# Nanobody mutations against an Acidobacteriota muconolactone isomerase domain-containing protein

Target: MQFLVLTERKTDHFPAEEWTRERIAAEGQRVRELYGAGVVRSIWRRKDKPGAALLIEASSEAAAREAIESLPLAKLGMISFPVVTELEPYPALGPS

Starting nanobody, numbered sequentially like the target: EVQLVESGGGLVQPGGSLRLSCAASGFTSSFYFDAWFRQAPGKEREGVSGIFSFFDLTYYADSVKGRFTISSDNAKNTVYLQMNSLRPEDTAVYYCARDDLDFVTSSDDDDFEYWGKGTLVTVSS

The two are predicted to dock like this:
Amino acid sequence: MQFLVLTERKTDHFPAEEWTRERIAAEGQRVRELYGAGVVRSIWRRKDKPGAALLIEASSEAAAREAIESLPLAKLGMISFPVVTELEPYPALGPS
Amino acid sequence: EVQLVESGGGLVQPGGSLRLSCAASGFTSSFYFDAWFRQAPGKEREGVSGIFSFFDLTYYADSVKGRFTISSDNAKNTVYLQMNSLRPEDTAVYYCARDDLDFVTSSDDDDFEYWGKGTLVTVSS
């Protein structure tokens, strides 16, 4: 199953010094691990808010949430997930 | 070849403004942190400002908050430092530095992998 996830960085609650090079590097490394495992299929930077958009491949919503919650910034409570929704293929782009 | 090239330094009167540019070339990574450092004669090099360009996350030393603004133009691979309300104590050689976040071993401000040659800023009457 595929899930859309939108994240938001809690920049109002965590001052700039909390977003250290070490924490951001660890976040990127965990994203790469999830990408290599086929769990994160795509990730984009949001342009409307501080955050990311992710396409997640998981067996359930609970598994998708577990994967997202394994992100270092998520474990620190520094990001939120206002959108987690399962996706289905749009019929008009499928085989005729 | 990997390069960071600073420009925009010069002589300016107290209260004046300058904009420094740091042009990056030859880098293949898109996962990095850029920073400005400065070193006055007889003093240790100090961090001034930093940016995660892909997050628009910015950092400022207390001594420059409200006067300096860091920004980036990712299409031009360039980081800027807008320096306003300049003071004589801002006189220094300003260096651009980049750290590849794939290999961060420390959050020490002086532990950067790539450095420019510097550009001199002199604030004097």

All structures and effects here are computer predictions, and real binding may differ.

## F31N+F55Y+F112G

F31 in CDR1 rests on target I24, A25 and G28. F55 in CDR2 touches target I24 and makes a backbone hydrogen bond to R9, while F112 in CDR3 lies against target R21. In this binder, the mutations sharply reduce predicted binding. No reliable pose emerges, possibly because two large nonpolar side chains are lost at once.

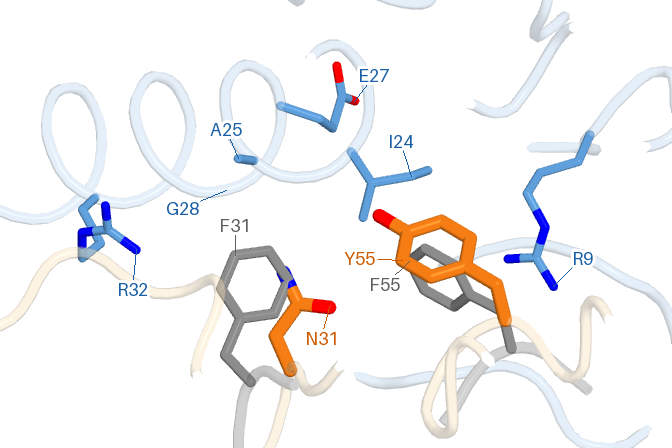
F55Y and F31N near target R9, I24, A25 and G28, with old side chains gray, new ones orange and target residues blue. Throughout, dashed lines are the polar contacts of just the one model drawn; the discussion ignores those that don't recur across predictions.

## F31L+F33L

These CDR1 rings meet the same target helix, F31 around I24 and F33 at R21. When both leucines enter the parent sequence, predicted binding declines. The pose is again uncertain. Leucine is still hydrophobic, so ring size or flatness may matter.

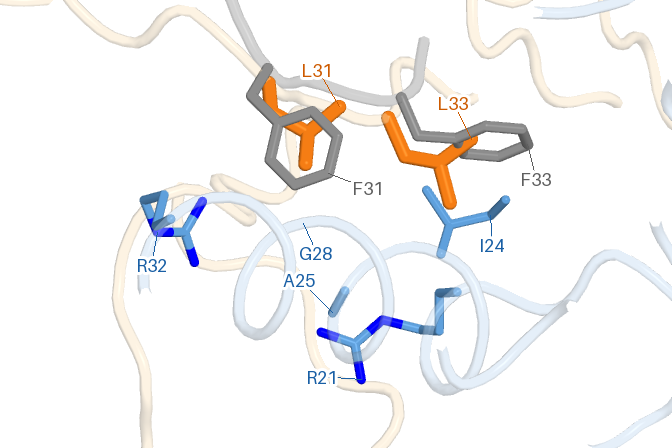
F31L and F33L beside target R21, I24, A25 and G28.

## F33Q+Y59L

F33 contacts target R21, and Y59 in CDR2 hydrogen-bonds to the backbone of target A16 and W19. This mutant is likely a much poorer binder than the parent sequence. Leucine cannot make those bonds, but without a trustworthy pose the cause stays open.

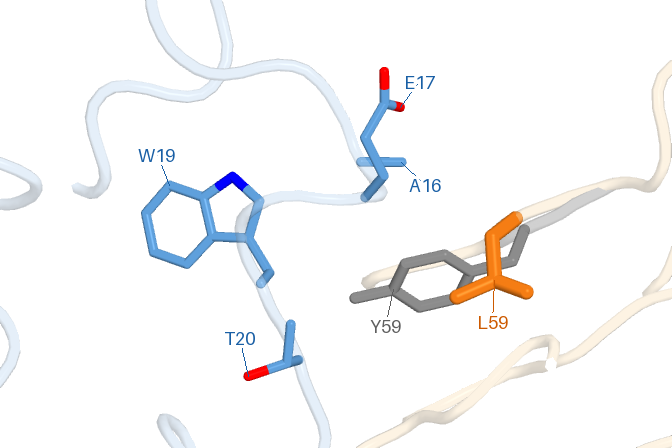
Y59L laid onto the earlier pose, near target A16, E17 and W19.

## F54W

F54 in CDR2 makes a backbone hydrogen bond to R45 on a target strand. Compared with the parent sequence, the mutant shows a large gain in predicted affinity. W54 keeps the bond and also packs against target W44 and R45, so the broader indole probably covers surface that phenylalanine misses. F54W joins the parent sequence.

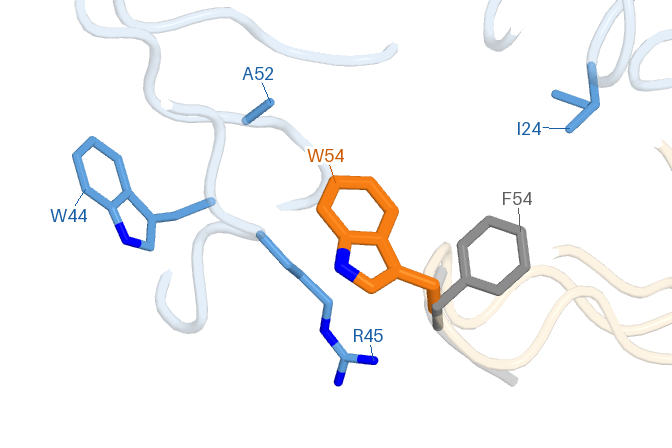
F54W beside target W44 and R45.

## F31L+F52W+D99E

F31 sits on the target helix, F52 in CDR2 touches target R21 and I24, and D99 in CDR3 forms a salt bridge with that arginine. The mutant should bind less avidly than the parent sequence. W52 additionally reaches target A25, but L31 and E99 make no lasting contact, and binder L101 leaves target R21. The bulkier ring may shift the fit, though F31L could also be responsible.

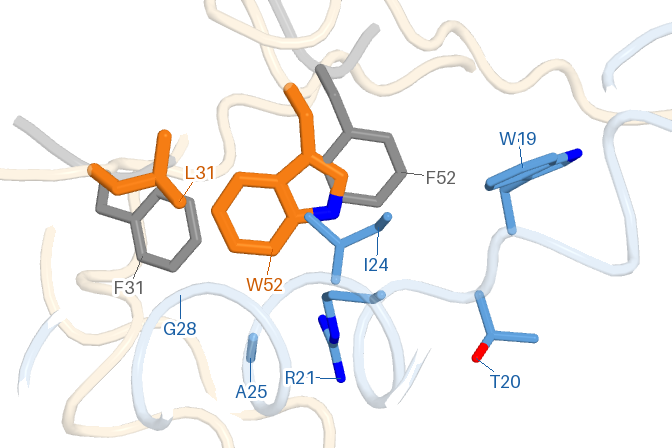
F52W and F31L near target R21, I24, A25 and G28.

## D56M

D56 in CDR2 only grazes target R45. In this binder, D56M leaves predicted binding essentially unchanged. Methionine is just as loosely engaged, suggesting that the charge contributes little here. D56 stays.

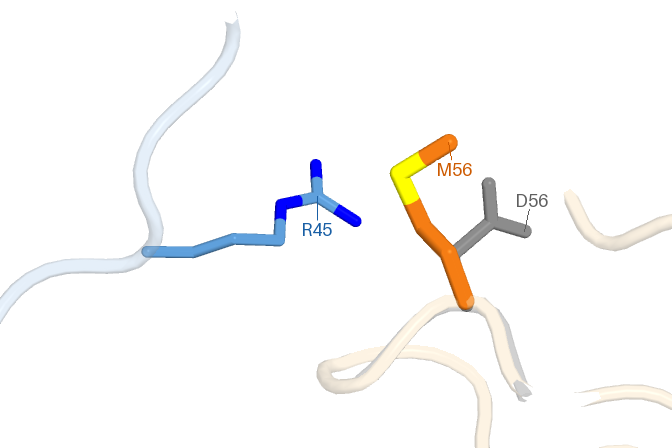
D56M next to target R45.

## F55Y+L57I+S107N

In CDR2, F55 lies against target R9 and I24, and L57 against target W19. S107 in CDR3 makes a backbone hydrogen bond to target E22. With these mutations in the parent sequence, predicted binding improves.

Y55 keeps the old contacts, and I57 adds target A16. N107 hydrogen-bonds with the backbone of target R21 and E22, and with the E22 side chain. An amide can both donate and accept, which may help, but no mutation is isolated. All three are carried forward.

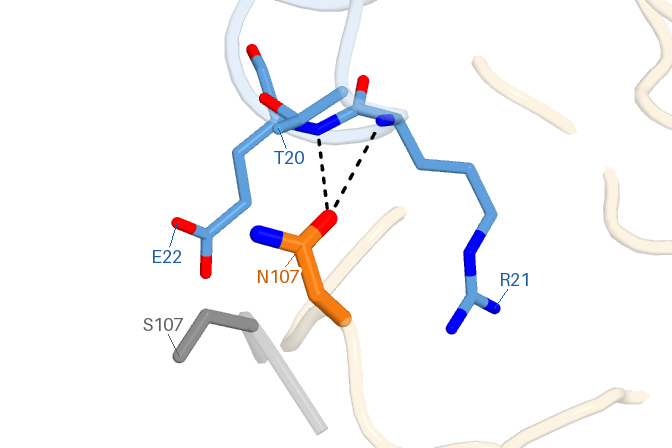
S107N beside target T20, R21 and E22.

## L101Y

L101 in CDR3 packs against target R21. The tyrosine version is likely a far poorer binder than the parent sequence. Y101 only skims the target, binder V104 loses target R21 and E22, and binder N107 loses a bond to R21. The ring probably fits badly and unseats the loop.

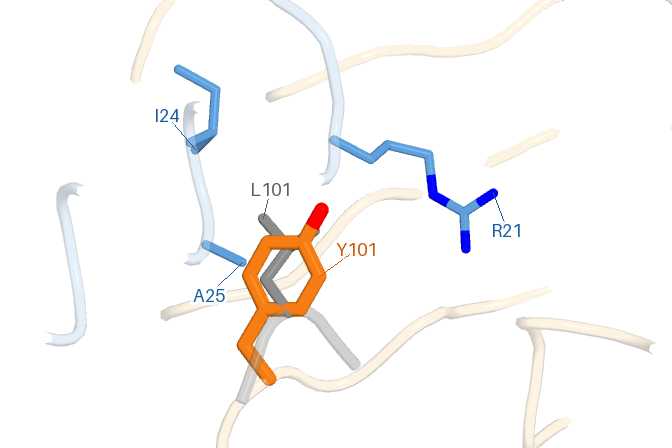
L101Y near target R21, I24 and A25.

## F33Y+L101F+N107G

F33 and L101 both touch target R21, while N107 bonds to target R21 and E22. Relative to the parent sequence, the mutant loses predicted affinity. Y33 holds its contact, but F101 moves to target A25 and G107 disengages. The salt bridge from binder D102 to target R32 also goes. Another ring at 101 and a more flexible glycine could each disturb CDR3.

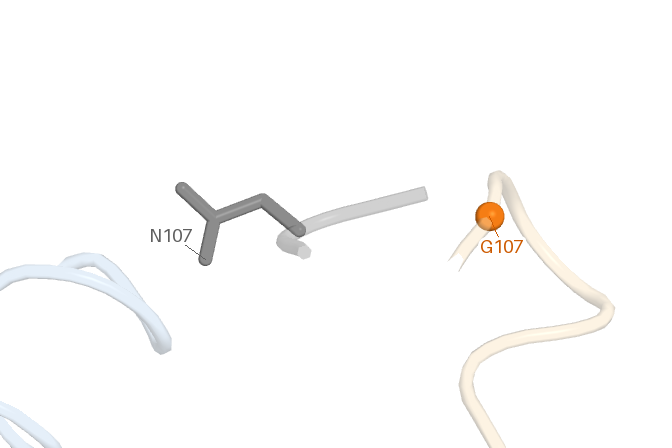
N107G, with the old binder laid onto the new pose.

## F33Y

Here only F33, which rests on target R21, changes. The mutant should bind about as avidly as the parent sequence. Y33 makes the same contact, so the hydroxyl seems harmless, and the previous loss probably comes from CDR3. F33 stays.

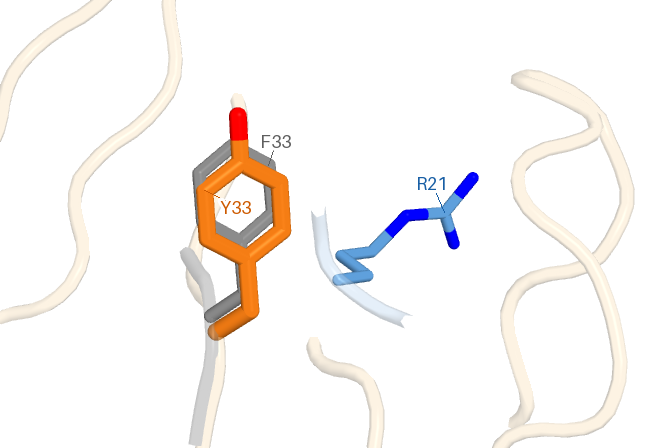
F33Y against target R21.

## F33D+V104E+F112D

All three old residues pack on target R21, and V104 in CDR3 also touches target E22 and A25. In this binder, the mutations greatly reduce predicted binding. D33 forms a salt bridge with target R21, but E104 and D112 find no stable partner. One new charge pair apparently cannot repay the lost packing and the cost of stripping water from carboxylates.

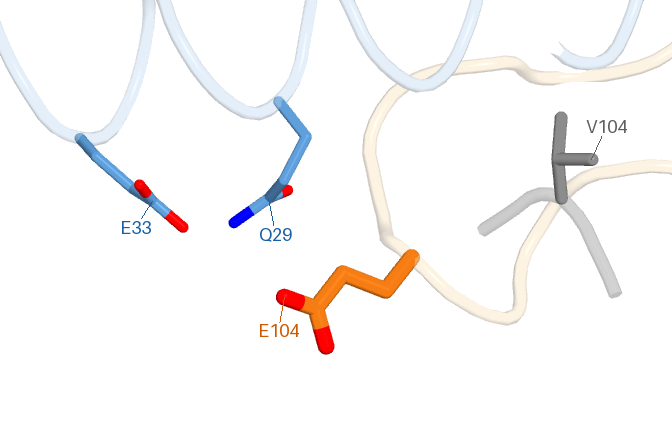
V104E near target Q29 and E33, with the old binder laid onto the new pose.

## F103K+F112I

F103 in CDR3 has no consistent target contact, whereas F112 touches target R21. When both mutations enter the parent sequence, predicted binding improves.

K103 remains unengaged and I112 keeps the contact. Binder D109 gains a salt bridge to target R21, and binder D99 now packs against it too. CDR3 may settle better around the arginine, though either mutation could be the cause. Both are kept.

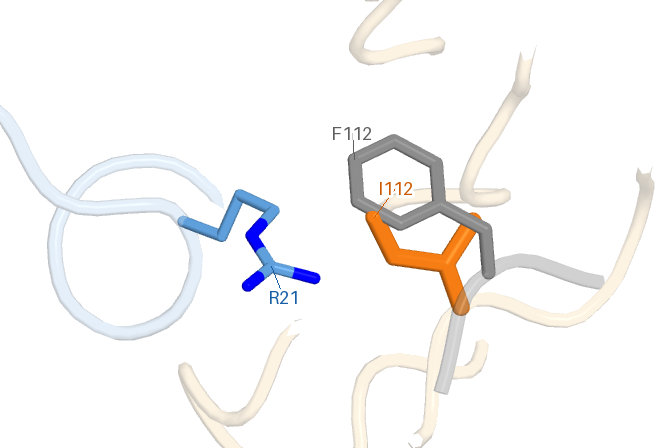
F112I beside target R21.

## D102F

D102 in CDR3 forms a salt bridge with target R32. This mutant is likely on par with the parent sequence. F102 packs against the same arginine, so nonpolar contact seems to replace the charge pair about evenly. D102 stays.

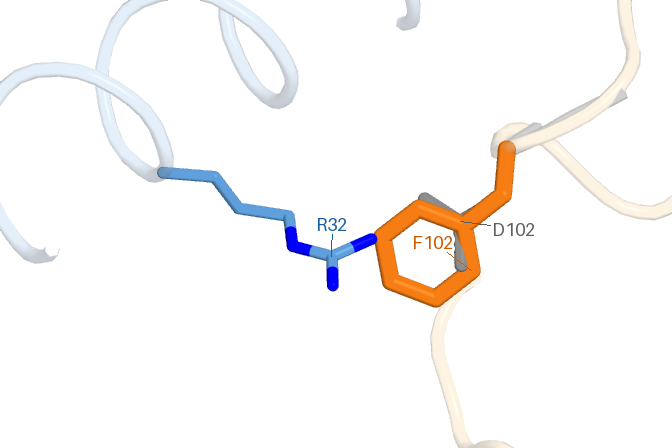
D102F beside target R32.

## L101Q+T105Y+N107F

Within CDR3, L101 contacts target R21, T105 brushes target E22, and N107 bonds to both. Against the parent sequence, the mutant shows a large loss of predicted affinity. Q101 and Y105 hardly engage, F107 packs on target E22 without hydrogen bonds, and binder I112 leaves target R21. Weakening several CDR3 contacts together probably loosens the loop.

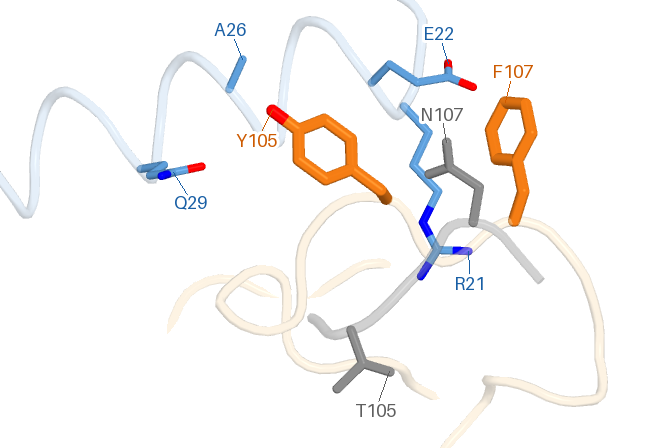
N107F and T105Y near target R21, E22 and Q29, with the old binder laid onto the new pose.

## Y59M+N107R

Y59 bonds to the backbone of target A16 and W19, and N107 to that of target R21 and E22. The mutant should bind roughly as avidly as the parent sequence, which is retained. Yet M59 makes only glancing contact and R107 none that persists. The contacts do not explain this, but neither set of bonds appears indispensable.

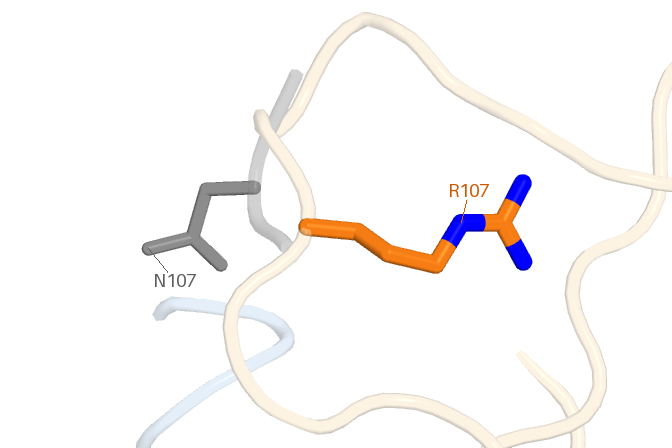
N107R, with the old binder laid onto the new pose.

## Y59R

Besides its hydrogen bonds, Y59 packs on target A16 and E17. In this binder, Y59R does not appreciably alter predicted binding. R59 still touches target A16, though it brings a positive charge near target R21. The position appears tolerant, and Y59 stays.

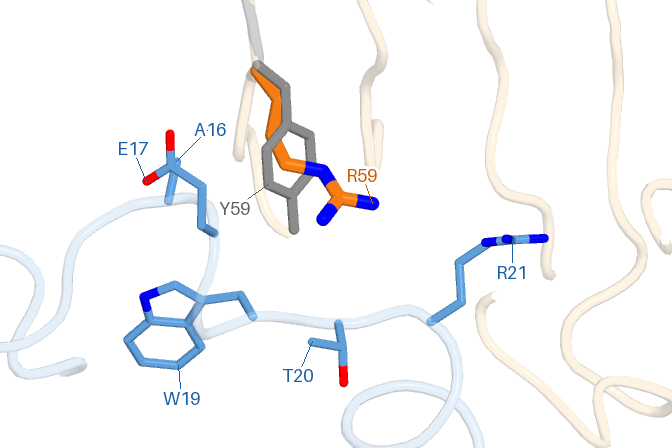
Y59R near target A16, E17, W19 and R21.

## F31W+V104I+N107S

F31 covers target I24 and G28, V104 touches target R21, E22 and A25, and N107 bonds to the first two of these. With the mutations in the parent sequence, predicted binding declines. W31 keeps its contacts, but I104 loses target E22 and S107 makes fewer bonds. Small changes in fit may add up here.

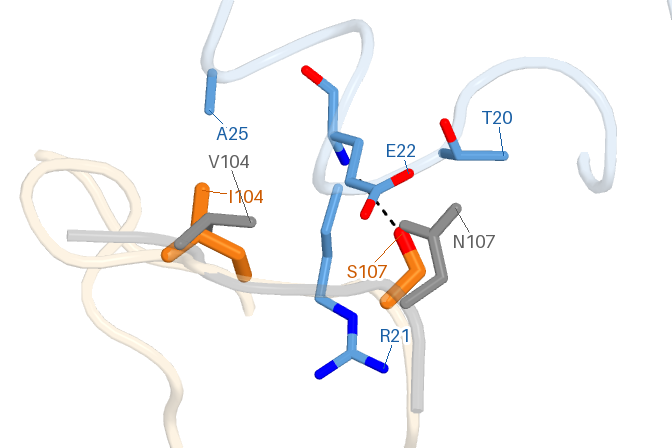
N107S and V104I beside target R21, E22 and A25.

## F31S+L101M

F31 rests on target I24 and G28, and L101 on target R21. This mutant is likely a poorer binder than the parent sequence. M101 extends to target I24 and A25, but S31 loses contact. The missing ring is a plausible cause, although methionine is never tested alone.

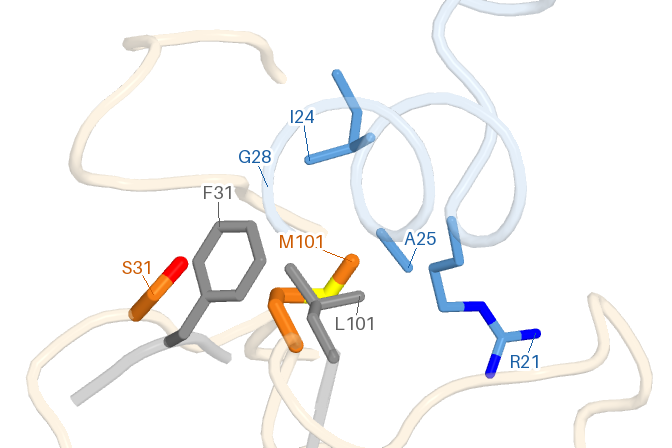
L101M and F31S near target R21, I24, A25 and G28.

## D99E

D99 both packs against target R21 and pairs with its charge. Compared with the parent sequence, the mutant shows no real change in predicted affinity. E99 keeps both interactions, so the extra methylene seems to fit. D99 stays.

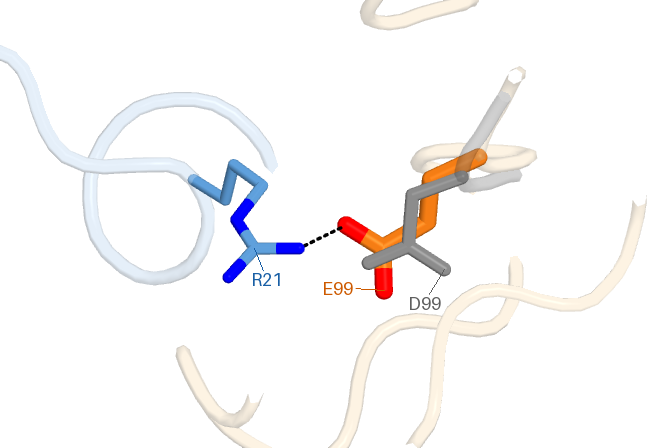
D99E beside target R21.

## The resulting design and what the target wants

The best design carries F54W+F55Y+L57I+F103K+S107N+F112I. It has a confidently modelled interface and is predicted to bind far better than the starting nanobody.

Final sequence: EVQLVESGGGLVQPGGSLRLSCAASGFTSSFYFDAWFRQAPGKEREGVSGIFSWYDITYYADSVKGRFTISSDNAKNTVYLQMNSLRPEDTAVYYCARDDLDKVTSNDDDDIEYWGKGTLVTVSS

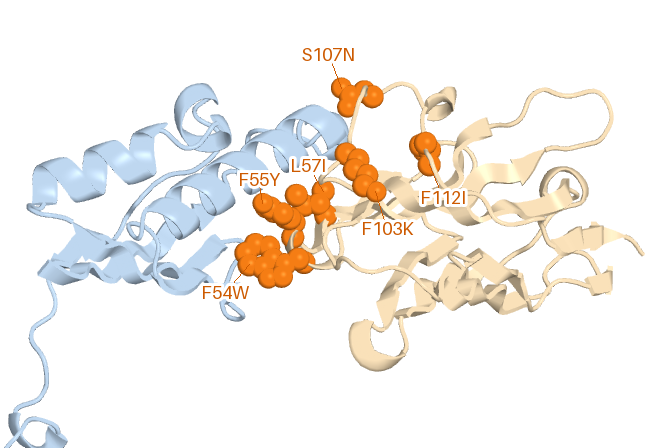
The final complex, with the target pale blue, the binder pale orange and side chains that differ from the start as orange spheres.

The predictions favor surrounding target R21 with both nonpolar and acidic side chains. Binder F33, F52, L101, V104 and I112 supply the packing, while D99 and D109 meet the charge. Tyrosine also serves at 33, and glutamate at 99.

On the target strand, the clearest single gain is tryptophan at binder position 54, against target W44 and R45. Over target I24 and G28, phenylalanine looks safest at binder 31. Every replacement there fares worse, though always alongside other mutations.

Binder Y55, I57 and N107 are favored as a group, contacting target R9, W19 and E22 respectively, and K103 is favored together with I112. Binder positions 56, 59 and 102 tolerate quite different chemistry, with no predicted gain.

The predictions argue against a ring at binder 101, especially tyrosine. They also disfavor stripping the CDR1 aromatics or trading the nonpolar residues around target R21 wholesale for acids.